# Nanobody replacements against an Acinetobacter AbiEi antitoxin

A glutamine on one of the target's helices stood out in the binding site, offering a polar amide amid aliphatic and aromatic neighbours. The target was a transcriptional regulator from Acinetobacter, the AbiEi antitoxin of a type IV toxin-antitoxin system, and the sequence used may represent a single domain.

Target sequence: MLNIAKAVQERVKEFHLGHVFSVDEFKQLGKVEAVYQELHRLNEEGVINRIQHGVYYKPEPNRMLKGRYLSPDVYEVVKVIAEKNGELIQVHGGMAANRLKLSTQVPVMAVFYTSGNSREFSIGGTQVRLLHTKNSKFFQYPFNSRVGMAISALLFLGKESVDLNMVKKLEKTLTSEEWILLYQSSLPAWLHKLLDDQKTKFYF

The binder was a nanobody (VHH) of 116 residues, numbered here sequentially rather than by an antibody scheme.

Starting sequence: EVQLVESGGGLVQAGGSLRLSCAASGSIFSLNVVGWYRQAPGKQRVVVASINPGGDTLYSNSVKGRFTISRDNAKNTVYLQMNSLKPEDTAVYYCWLITPSAEKYWGQGTQVTVSS

A model of the two together, with the target as the first chain:
């Protein structure tokens, strides 16, 4: 006899500390109300923490602050939310530029592009904003991949801000394979031209 | 796991032609950038040509106008037509594939030797 509560408990035991997951982890069990009931019970016990409806994480103790827990990884939470909703996502250009060392500005909040609706929420004290875009160029590559972030950063900074020195910095940051992916991507004409002027890794 | 198998290499006189083929095993060839690198003796491996899922091609300047890359997604195969071969084209040619996640895969390589 299938016991939904036991199945959920056993699966959660297998998760590493800090693991972010959604109710979809258990959809093959078929009894969604029973799954939610057990997830609620595990949340009351502190075995898991609820981030938002249908999204949870397995808390990881803070090794430096006894009795406290690490906040969930914002990038993992956003990834799980997007998967649950069937949304495409990418790191917003400002954050991407910082992460690729093209900009020294430190973002105040976490911002991401989405194919879904724009919205805001908080994750462990971090304000998160999802911004809708129709521009499919932002979604050519996996979320948080270096090539995906490169496109996001370059499109955000735009024609007037992207120069040859910035492209040189990016070329040094990316592997030759990542550079080939970038160069072969669907990009605006101004960006392709600029990359053509700086084709050091593809040219010998 | 993706496996790549090259064929079509060999010995050819300068000015001649060869056609390289690379068959990919695995499920999602059509989503990947595929292409050719070559490695001459004592040199590092350098890109020759690549083709993206949409059919856009890139060539190194040393082969542009002489080599043509193409793909057949139904056969999971990428081709390199090499014309007007020069002794400088002598190298081991490697098929390569890069996923949208930037995971790279290499073939075993096929020797191309262009003699005088």
């Amino acid at each position: 006899m299938l016991n939904i509560a036991k199945a959920v408990q056993e699966r959660v035991k297998e998760f590493h500390l800090g693991h972010v997951f959604s109710v979809d982890e258990f959809k093959q069990l078929g009894k969604v109300e029973a799954v939610y009931q057990e997830l609620h019970r595990l949340n009351e016990e502190g075995v898991i923490n609820r981030i938002q409806h249908g999204v949870y994480y397995k808390p990881e103790p803070n090794r430096m602050l006894k009795g406290r827990y690490l906040s969930p990884d914002v990038y993992e939470v956003v990834k799980v939310i997007a998967e649950k909703n069937g949304e495409l996502i990418q790191v917003h250009g400002g954050m991407a530029a910082n992460r690729l060392k093209l900009s020294t500005q430190v973002p105040v909040m976490a911002v991401f592009y989405t194919s879904g609706n724009s919205r805001e929420f908080s994750i462990g004290g971090t304000q998160v904003r999802l911004l809708h875009t129709k521009n499919s160029k932002f979604f050519q590559y996996p979320f948080n991949s270096r090539v995906g972030m490169a496109i996001s950063a370059l499109l955000f900074l735009g024609k007037e801000s992207v120069d040859l020195n910035m492209v040189k910095k990016l070329e040094k940051t990316l592997t030759s394979e990542e550079w080939i992916l970038l160069y072969q991507s669907s990009l605006p004409a101004w960006l392709h031209k600029l990359l053509d002027d700086q084709k050091t890794k593809f040219y010998f | 796991e993706v496996q790549l198998v090259e064929s079509g290499g060999g010995l050819v006189q300068a000015g001649g032609s060869l056609r390289l083929s690379c068959a990919a095993s695995g499920s999602i060839f059509s989503l990947n950038v595929v292409g050719w690198y070559r490695q001459a003796p004592g040199k590092q491996r350098v890109v020759v040509a690549s083709i993206n899922p949409g059919g856009d091609t890139l060539y190194s300047n040393s082969v542009k106008g002489r080599f043509t890359i193409s793909r057949d997604n139904a056969k999971n195969t990428v081709y390199l037509q090499m014309n007007s071969l020069k002794p400088e084209d002598t190298a081991v040619y490697y098929c390569w594939l890069i996923t949208p996640s930037a995971e790279k895969y290499w073939g075993q390589g096929t020797q191309v030797t262009v003699s005088s």

All structures and binding effects described here came from computation, and none was measured.

In the starting model, that glutamine, Gln184, faced the binder's CDR2. Binder Ser50 hydrogen-bonded to it, while Asn52 lay against it and bonded to its backbone. Binder Leu58 rested on target Tyr183, Gln184 and Phe202. In CDR3, Trp96 met target Ile180, Ile98 lay across target Glu177 and Leu181, and Lys104 formed a salt bridge with Glu177. Val33 of CDR1 also touched Leu181.

The binder's framework took part as well. Its Tyr37 and Asn61 hydrogen-bonded to target Ser176 and Tyr203 respectively, Val47 touched target Ile180, and Val46 and Ser60 touched target Phe204.

A script chose the replacements, all in the binder. Each variant was built on and compared with the best design up to that point, called the incumbent.

## 1. S50R

With S50R applied to the binder, predicted binding fell sharply. Ser50 in CDR2 had offered its small hydroxyl to target Gln184. The arginine variant could not be placed reliably on the target, so its contacts were unknown. A long, charged side chain probably did not fit where serine had made a close hydrogen bond.

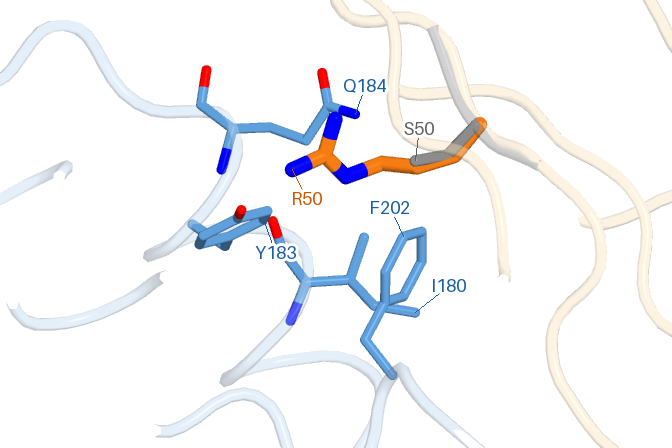
S50R overlaid on the incumbent's pose, with the old side chain in gray, the new one in orange, and target Ile180, Tyr183, Gln184 and Phe202 in blue. Only one of the repeated predictions is pictured each time, with dashes for its possible hydrogen bonds; some don't hold up in repeat predictions, and the text doesn't count them.

## 2. I98F

The prediction for I98F placed it far below the incumbent. Ile98 in CDR3 had nestled against target Glu177 and Leu181, and no dependable complex emerged with phenylalanine. Both side chains are hydrophobic, so the likely difficulty was shape: a broad, rigid ring may have been too much for the space beside the helix.

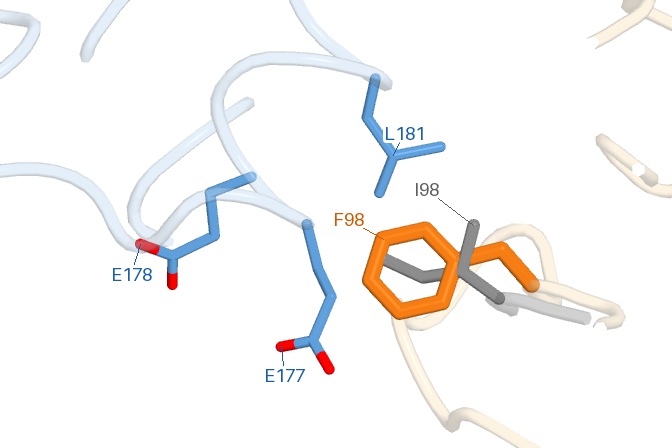
I98F beside target Glu177, Glu178 and Leu181.

## 3. S50V and S101P

The variant carrying S50V and S101P was predicted to be a much weaker binder than the incumbent. Its position on the target was uncertain. Valine lacked the hydroxyl that binder Ser50 had presented to target Gln184. Ser101 in CDR3 had only grazed target Pro142, but proline restricts the backbone and could have reshaped the loop. Either replacement, or both, could have caused the loss.

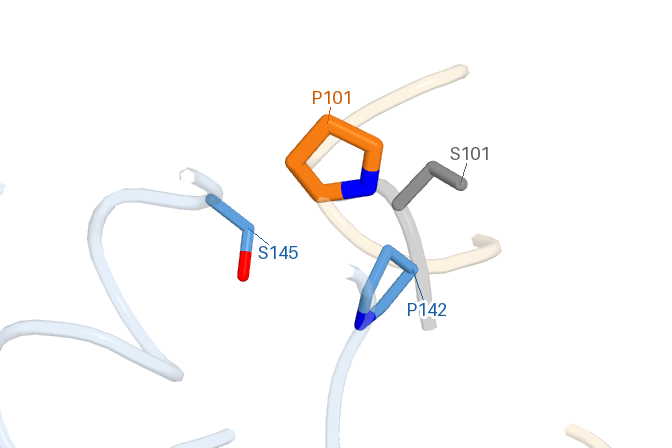
S101P with target Pro142 and Ser145.

## 4. S101T

Modeling suggested that, upon S101T, the binder retained about the same affinity. Threonine, like serine, only brushed target Pro142. The pose shifted, bringing binder Val33 against target Gln184, Tyr37 against target Phe204 and Ile98 against target Ile180, while binder Val46 left Phe204. These rearrangements brought no clear net benefit, and the starting design remained the incumbent.

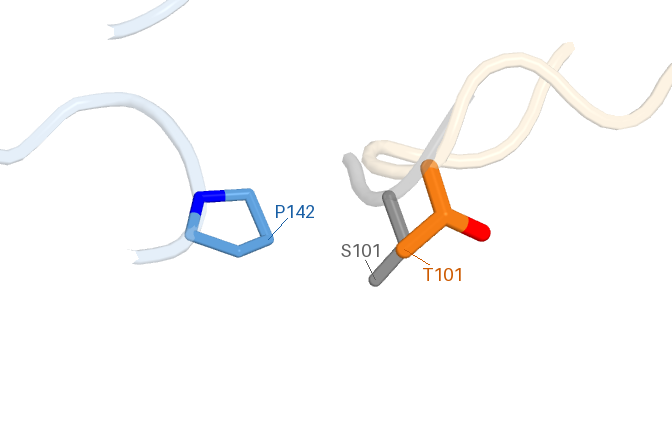
S101T next to target Pro142.

## 5. S50R and I98V

The computed verdict on S50R with I98V was greatly worsened binding. No trustworthy pose showed what became of the bond from binder position 50 to target Gln184, or of the packing of position 98 against target Glu177 and Leu181. S50R had been heavily penalized alone and could account for the result, so little was learned about shortening isoleucine to valine.

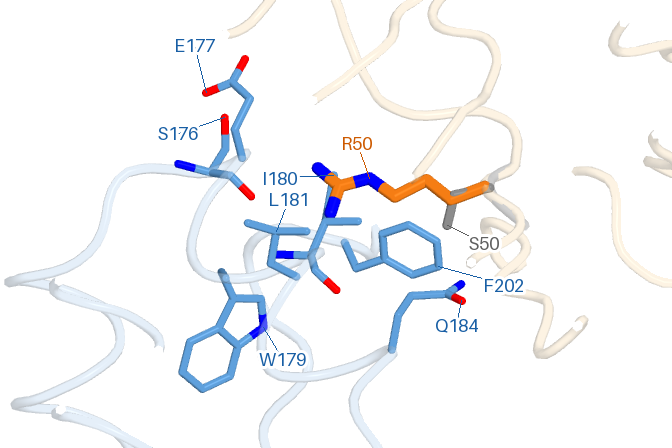
S50R superimposed on the incumbent's pose, among target residues including Ile180, Leu181, Gln184 and Phe202.

## 6. I98V and P100W

When I98V and P100W were applied together, predicted binding dropped steeply. Binder Pro100 in CDR3 had sat just within reach of target Tyr141, Pro142 and Leu181, and the variant had no well-defined placement. Tryptophan may have crowded that corner, while valine may have reached target Glu177 and Leu181 less well than Ile98 had. The two effects could not be separated.

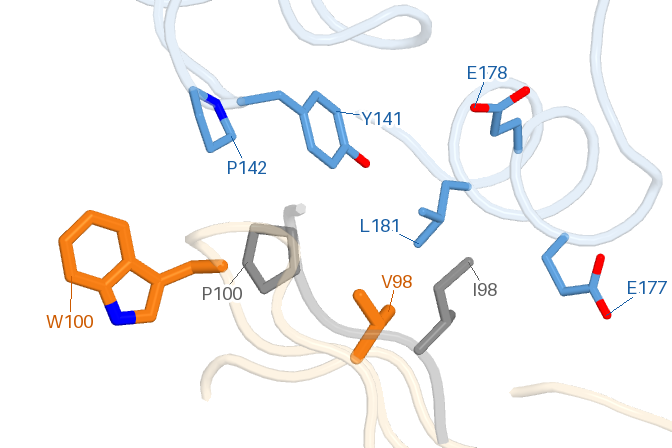
I98V and P100W with target Tyr141, Pro142, Glu177, Glu178 and Leu181.

## 7. I98N

The calculation ranked I98N far beneath the incumbent. Asparagine is close to isoleucine in size, but it put a polar amide where hydrocarbon had met target Glu177 and Leu181. No reliable geometry was obtained. Together with I98F, the result suggested that binder position 98 needed both nonpolar character and a suitable shape.

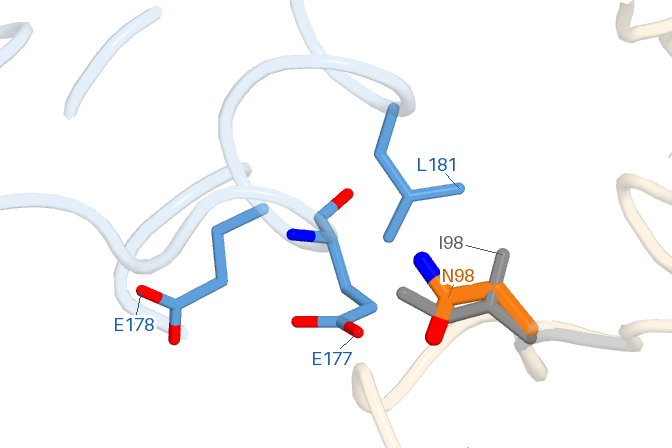
I98N laid over the incumbent's pose, near target Glu177, Glu178 and Leu181.

## 8. L58F

As a variant of the incumbent, L58F was a weaker binder in the prediction, though the loss was less severe than the earlier ones. Leu58 in CDR2 had fitted against target Tyr183, Gln184 and Phe202, and the phenylalanine's contacts could not be established. Aromatic neighbours can welcome another ring, but here the smaller, more flexible leucine apparently suited the space better.

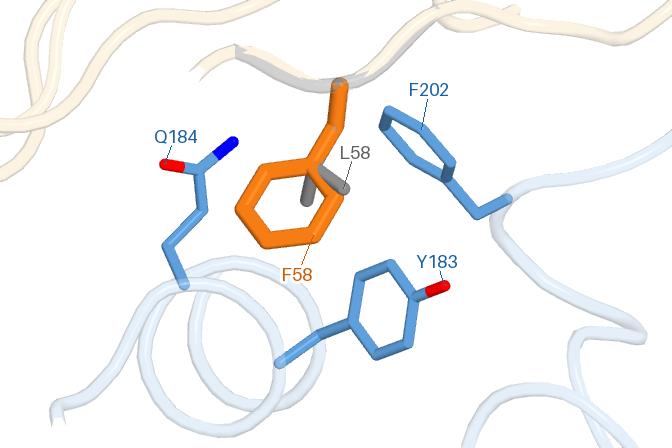
L58F overlaid on the incumbent's pose, with target Tyr183, Gln184 and Phe202.

## 9. I98L

Modeling indicated that the binder gained affinity upon I98L. Leu98 kept the contacts with target Glu177 and Leu181 and also reached target Ile180, although binder Val46 lost its contact with target Phe204. Leucine has the same volume as isoleucine but branches one carbon farther from the backbone, which probably let it follow the helix surface more closely. This variant became the incumbent.

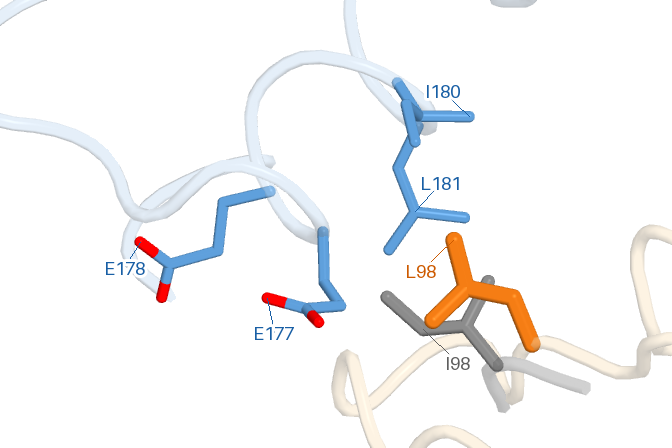
I98L beside target Glu177, Glu178, Ile180 and Leu181.

## 10. S101T

The computed verdict on S101T, now made alongside Leu98, was essentially steady binding. Binder position 101 again made only glancing contact with target Pro142, whether it held serine or threonine. The extra methyl group seemed to have little to do at this edge of the interface, and it was not carried forward.

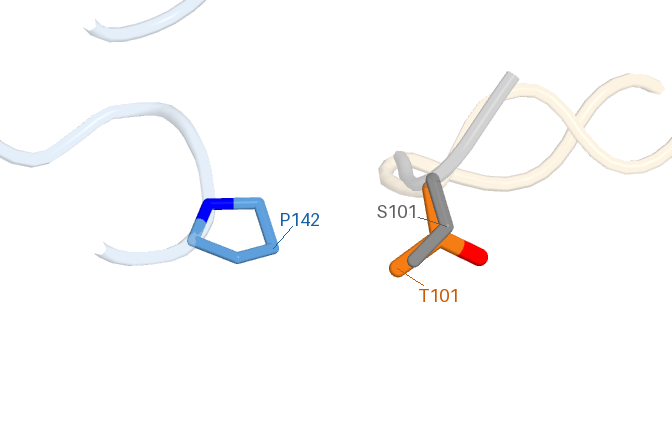
S101T and target Pro142.

## 11. L98N and T99V

With L98N and T99V applied, binding was expected to go down substantially. Binder Leu98 had covered target Glu177, Ile180 and Leu181, whereas its CDR3 neighbour Thr99 had scarcely reached Leu181. The variant gave no credible complex. Asparagine at position 98 had already fared badly alone, making it the likelier cause, though T99V could have contributed.

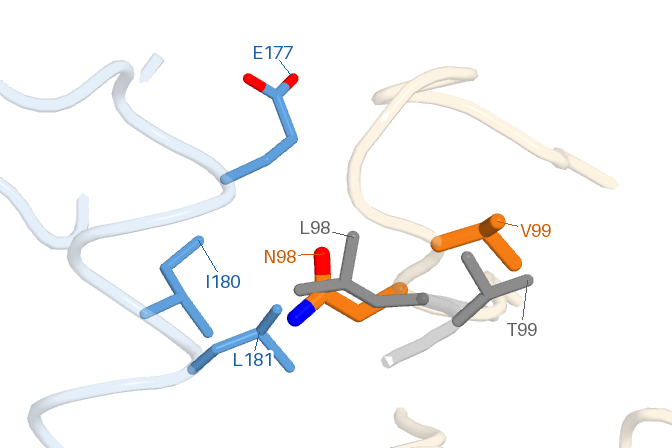
L98N and T99V superimposed on the incumbent's pose, with target Glu177, Ile180 and Leu181.

## 12. D56S and P100A

The prediction for D56S with P100A placed it above the incumbent. In CDR2, Asp56 had hardly touched target Gln184, whereas Ser56 made a backbone hydrogen bond with it, and binder Ser50 gained one too. In CDR3, Ala100 settled against target Tyr141, where proline had only skimmed Tyr141, Pro142 and Leu181.

Removing a charge may have let CDR2 sit closer, and removing the proline ring may have let CDR3 relax toward the tyrosine. Neither replacement was tested alone, so the gain belonged to the pair. Both joined I98L in the new incumbent.

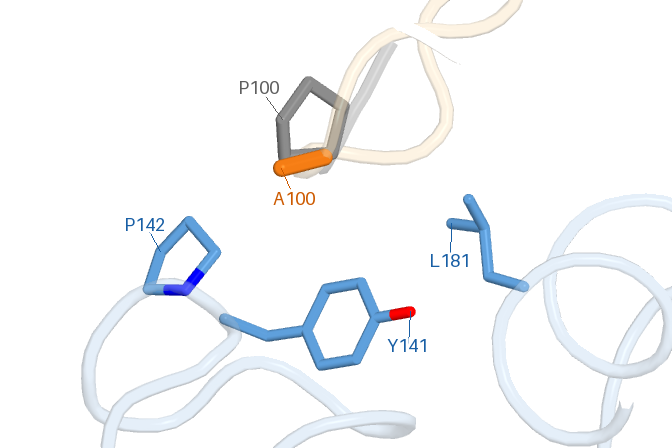
P100A with target Tyr141, Pro142 and Leu181.

## 13. K104M

As a variant of the incumbent, K104M was predicted to be a stronger binder. Lys104 in CDR3 had both lain against target Glu177 and formed a salt bridge with it. Methionine gave up the charge pairing, kept the packing and also reached target Phe204.

Elsewhere, binder Val33, Tyr37 and Gln44 gained contacts with target Gln184, Phe204 and Tyr203 respectively. Binder Ser56 lost its backbone bond to Gln184, and Leu58 no longer touched that residue. A salt bridge near solvent often contributes little, so a flexible nonpolar chain against an aromatic ring was plausibly the better trade. K104M was carried forward.

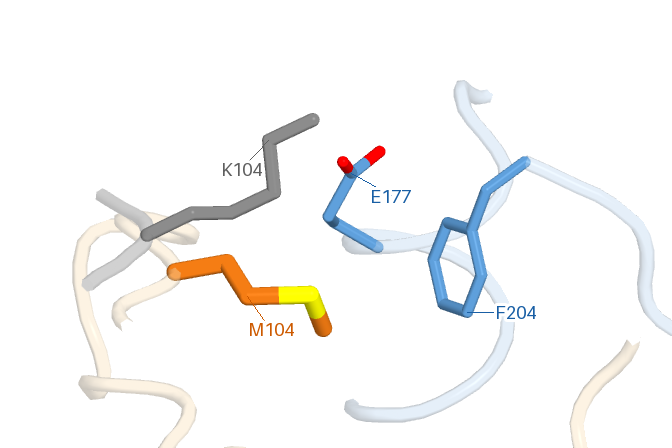
K104M with target Glu177 and Phe204.

## 14. S50N

Modeling suggested that, upon S50N, the binder lost much of its affinity. In the incumbent, Ser50 held target Gln184 through side-chain and backbone hydrogen bonding, and no convincing pose was found with asparagine. An amide can also form hydrogen bonds, so polarity alone appeared insufficient. As with S50R, the position seemed to depend on serine's small size and short reach.

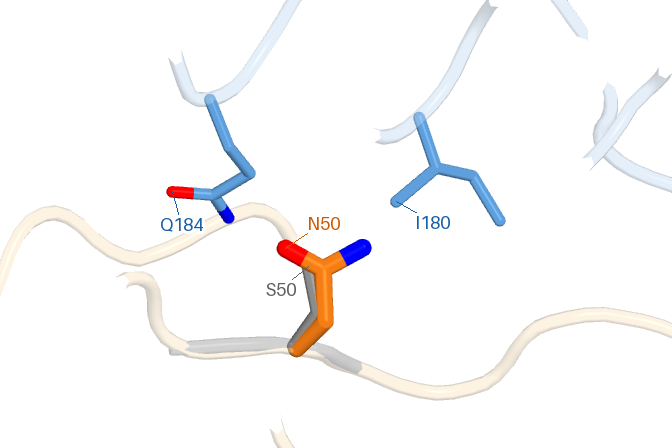
S50N laid over the incumbent's pose, beside target Ile180 and Gln184.

## 15. S50E and L98I

The computed verdict on S50E with L98I was far poorer binding. The variant's contacts were unresolved. L98I undid the replacement that had extended binder position 98 across target Glu177, Ile180 and Leu181, but isoleucine had been workable in the starting design. Suspicion therefore fell mainly on the larger, charged glutamate facing target Gln184, although this variant did not isolate it.

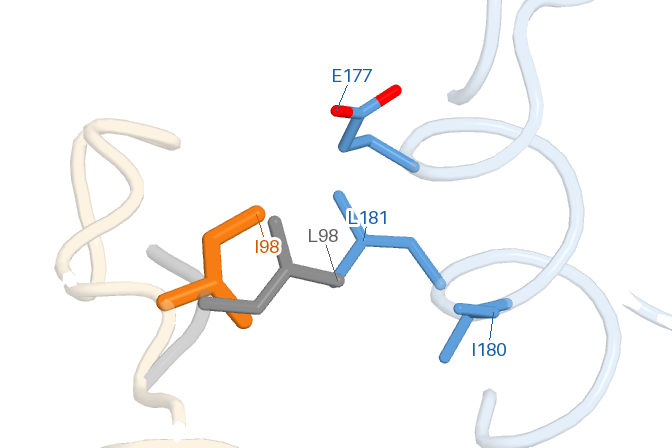
L98I with target Glu177, Ile180 and Leu181.

## 16. A102N

When A102N was applied, predicted binding went down by a large margin. Ala102 in CDR3 had only light contact with target Glu177, Glu178 and Leu181, and the variant could not be positioned with any certainty. Such slight contacts did not explain so large a loss. Asparagine may have lacked room or altered the loop's conformation, and the incumbent was kept.

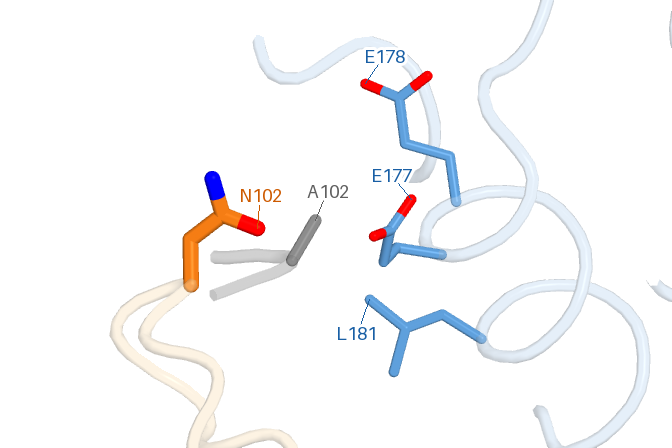
A102N near target Glu177, Glu178 and Leu181.

## The final design

The best design overall was variant 13, which carried D56S, I98L, P100A and K104M. It was predicted to bind far better than the starting design, and its interface was modeled with confidence.

Final sequence: EVQLVESGGGLVQAGGSLRLSCAASGSIFSLNVVGWYRQAPGKQRVVVASINPGGSTLYSNSVKGRFTISRDNAKNTVYLQMNSLKPEDTAVYYCWLLTASAEMYWGQGTQVTVSS

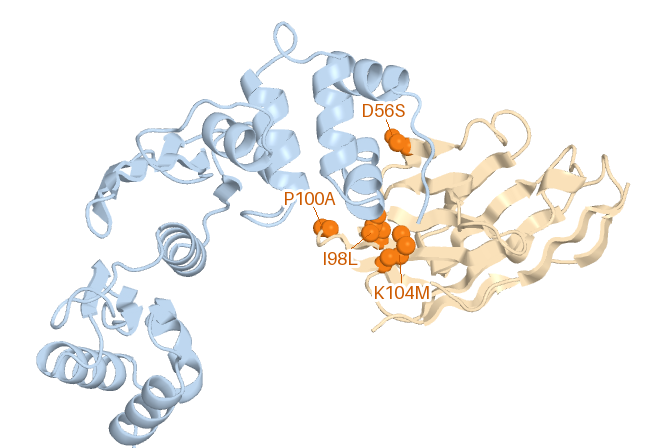
The whole final complex, with the target in pale blue, the binder in pale orange, and the side chains that differ from the start as orange spheres.

## What this target wants from a binder

Around target Gln184, the predictions favored compact hydrogen-bonding residues: serine at binder position 50, supported by Asn52 and by packing from Val33. Every variant that replaced Ser50 fared far worse, although only arginine and asparagine were tested alone.

Along the helix face formed by target Glu177, Ile180 and Leu181, they favored closely fitted nonpolar side chains. Binder Trp96 covered Ile180, leucine was the best residue tried at position 98, and methionine outperformed lysine at 104 despite the nearby negative charge. The small residues Ser56 and Ala100 were favored as a pair, with the alanine against target Tyr141. Binder position 101 accepted serine or threonine.

The target's aromatic tail was held largely by the binder's framework. In the final model, binder Arg45 and Val47 made backbone-to-backbone hydrogen bonds with target Phe204 and Phe202 respectively. Binder Tyr37, Val47 and Met104 surrounded Phe204, Gln44 and Val46 met target Tyr203, and Leu58 lay against target Tyr183 and Phe202.

The predictions argued against larger or charged side chains at binder position 50, phenylalanine at 58 or 98, and asparagine at 98 or 102. Tryptophan at 100 and proline at 101 remained suspect, having appeared only in unfavorable pairs. Overall, they favored small polar groups beside the glutamine and flexible hydrophobic chains along the helix, with little added bulk.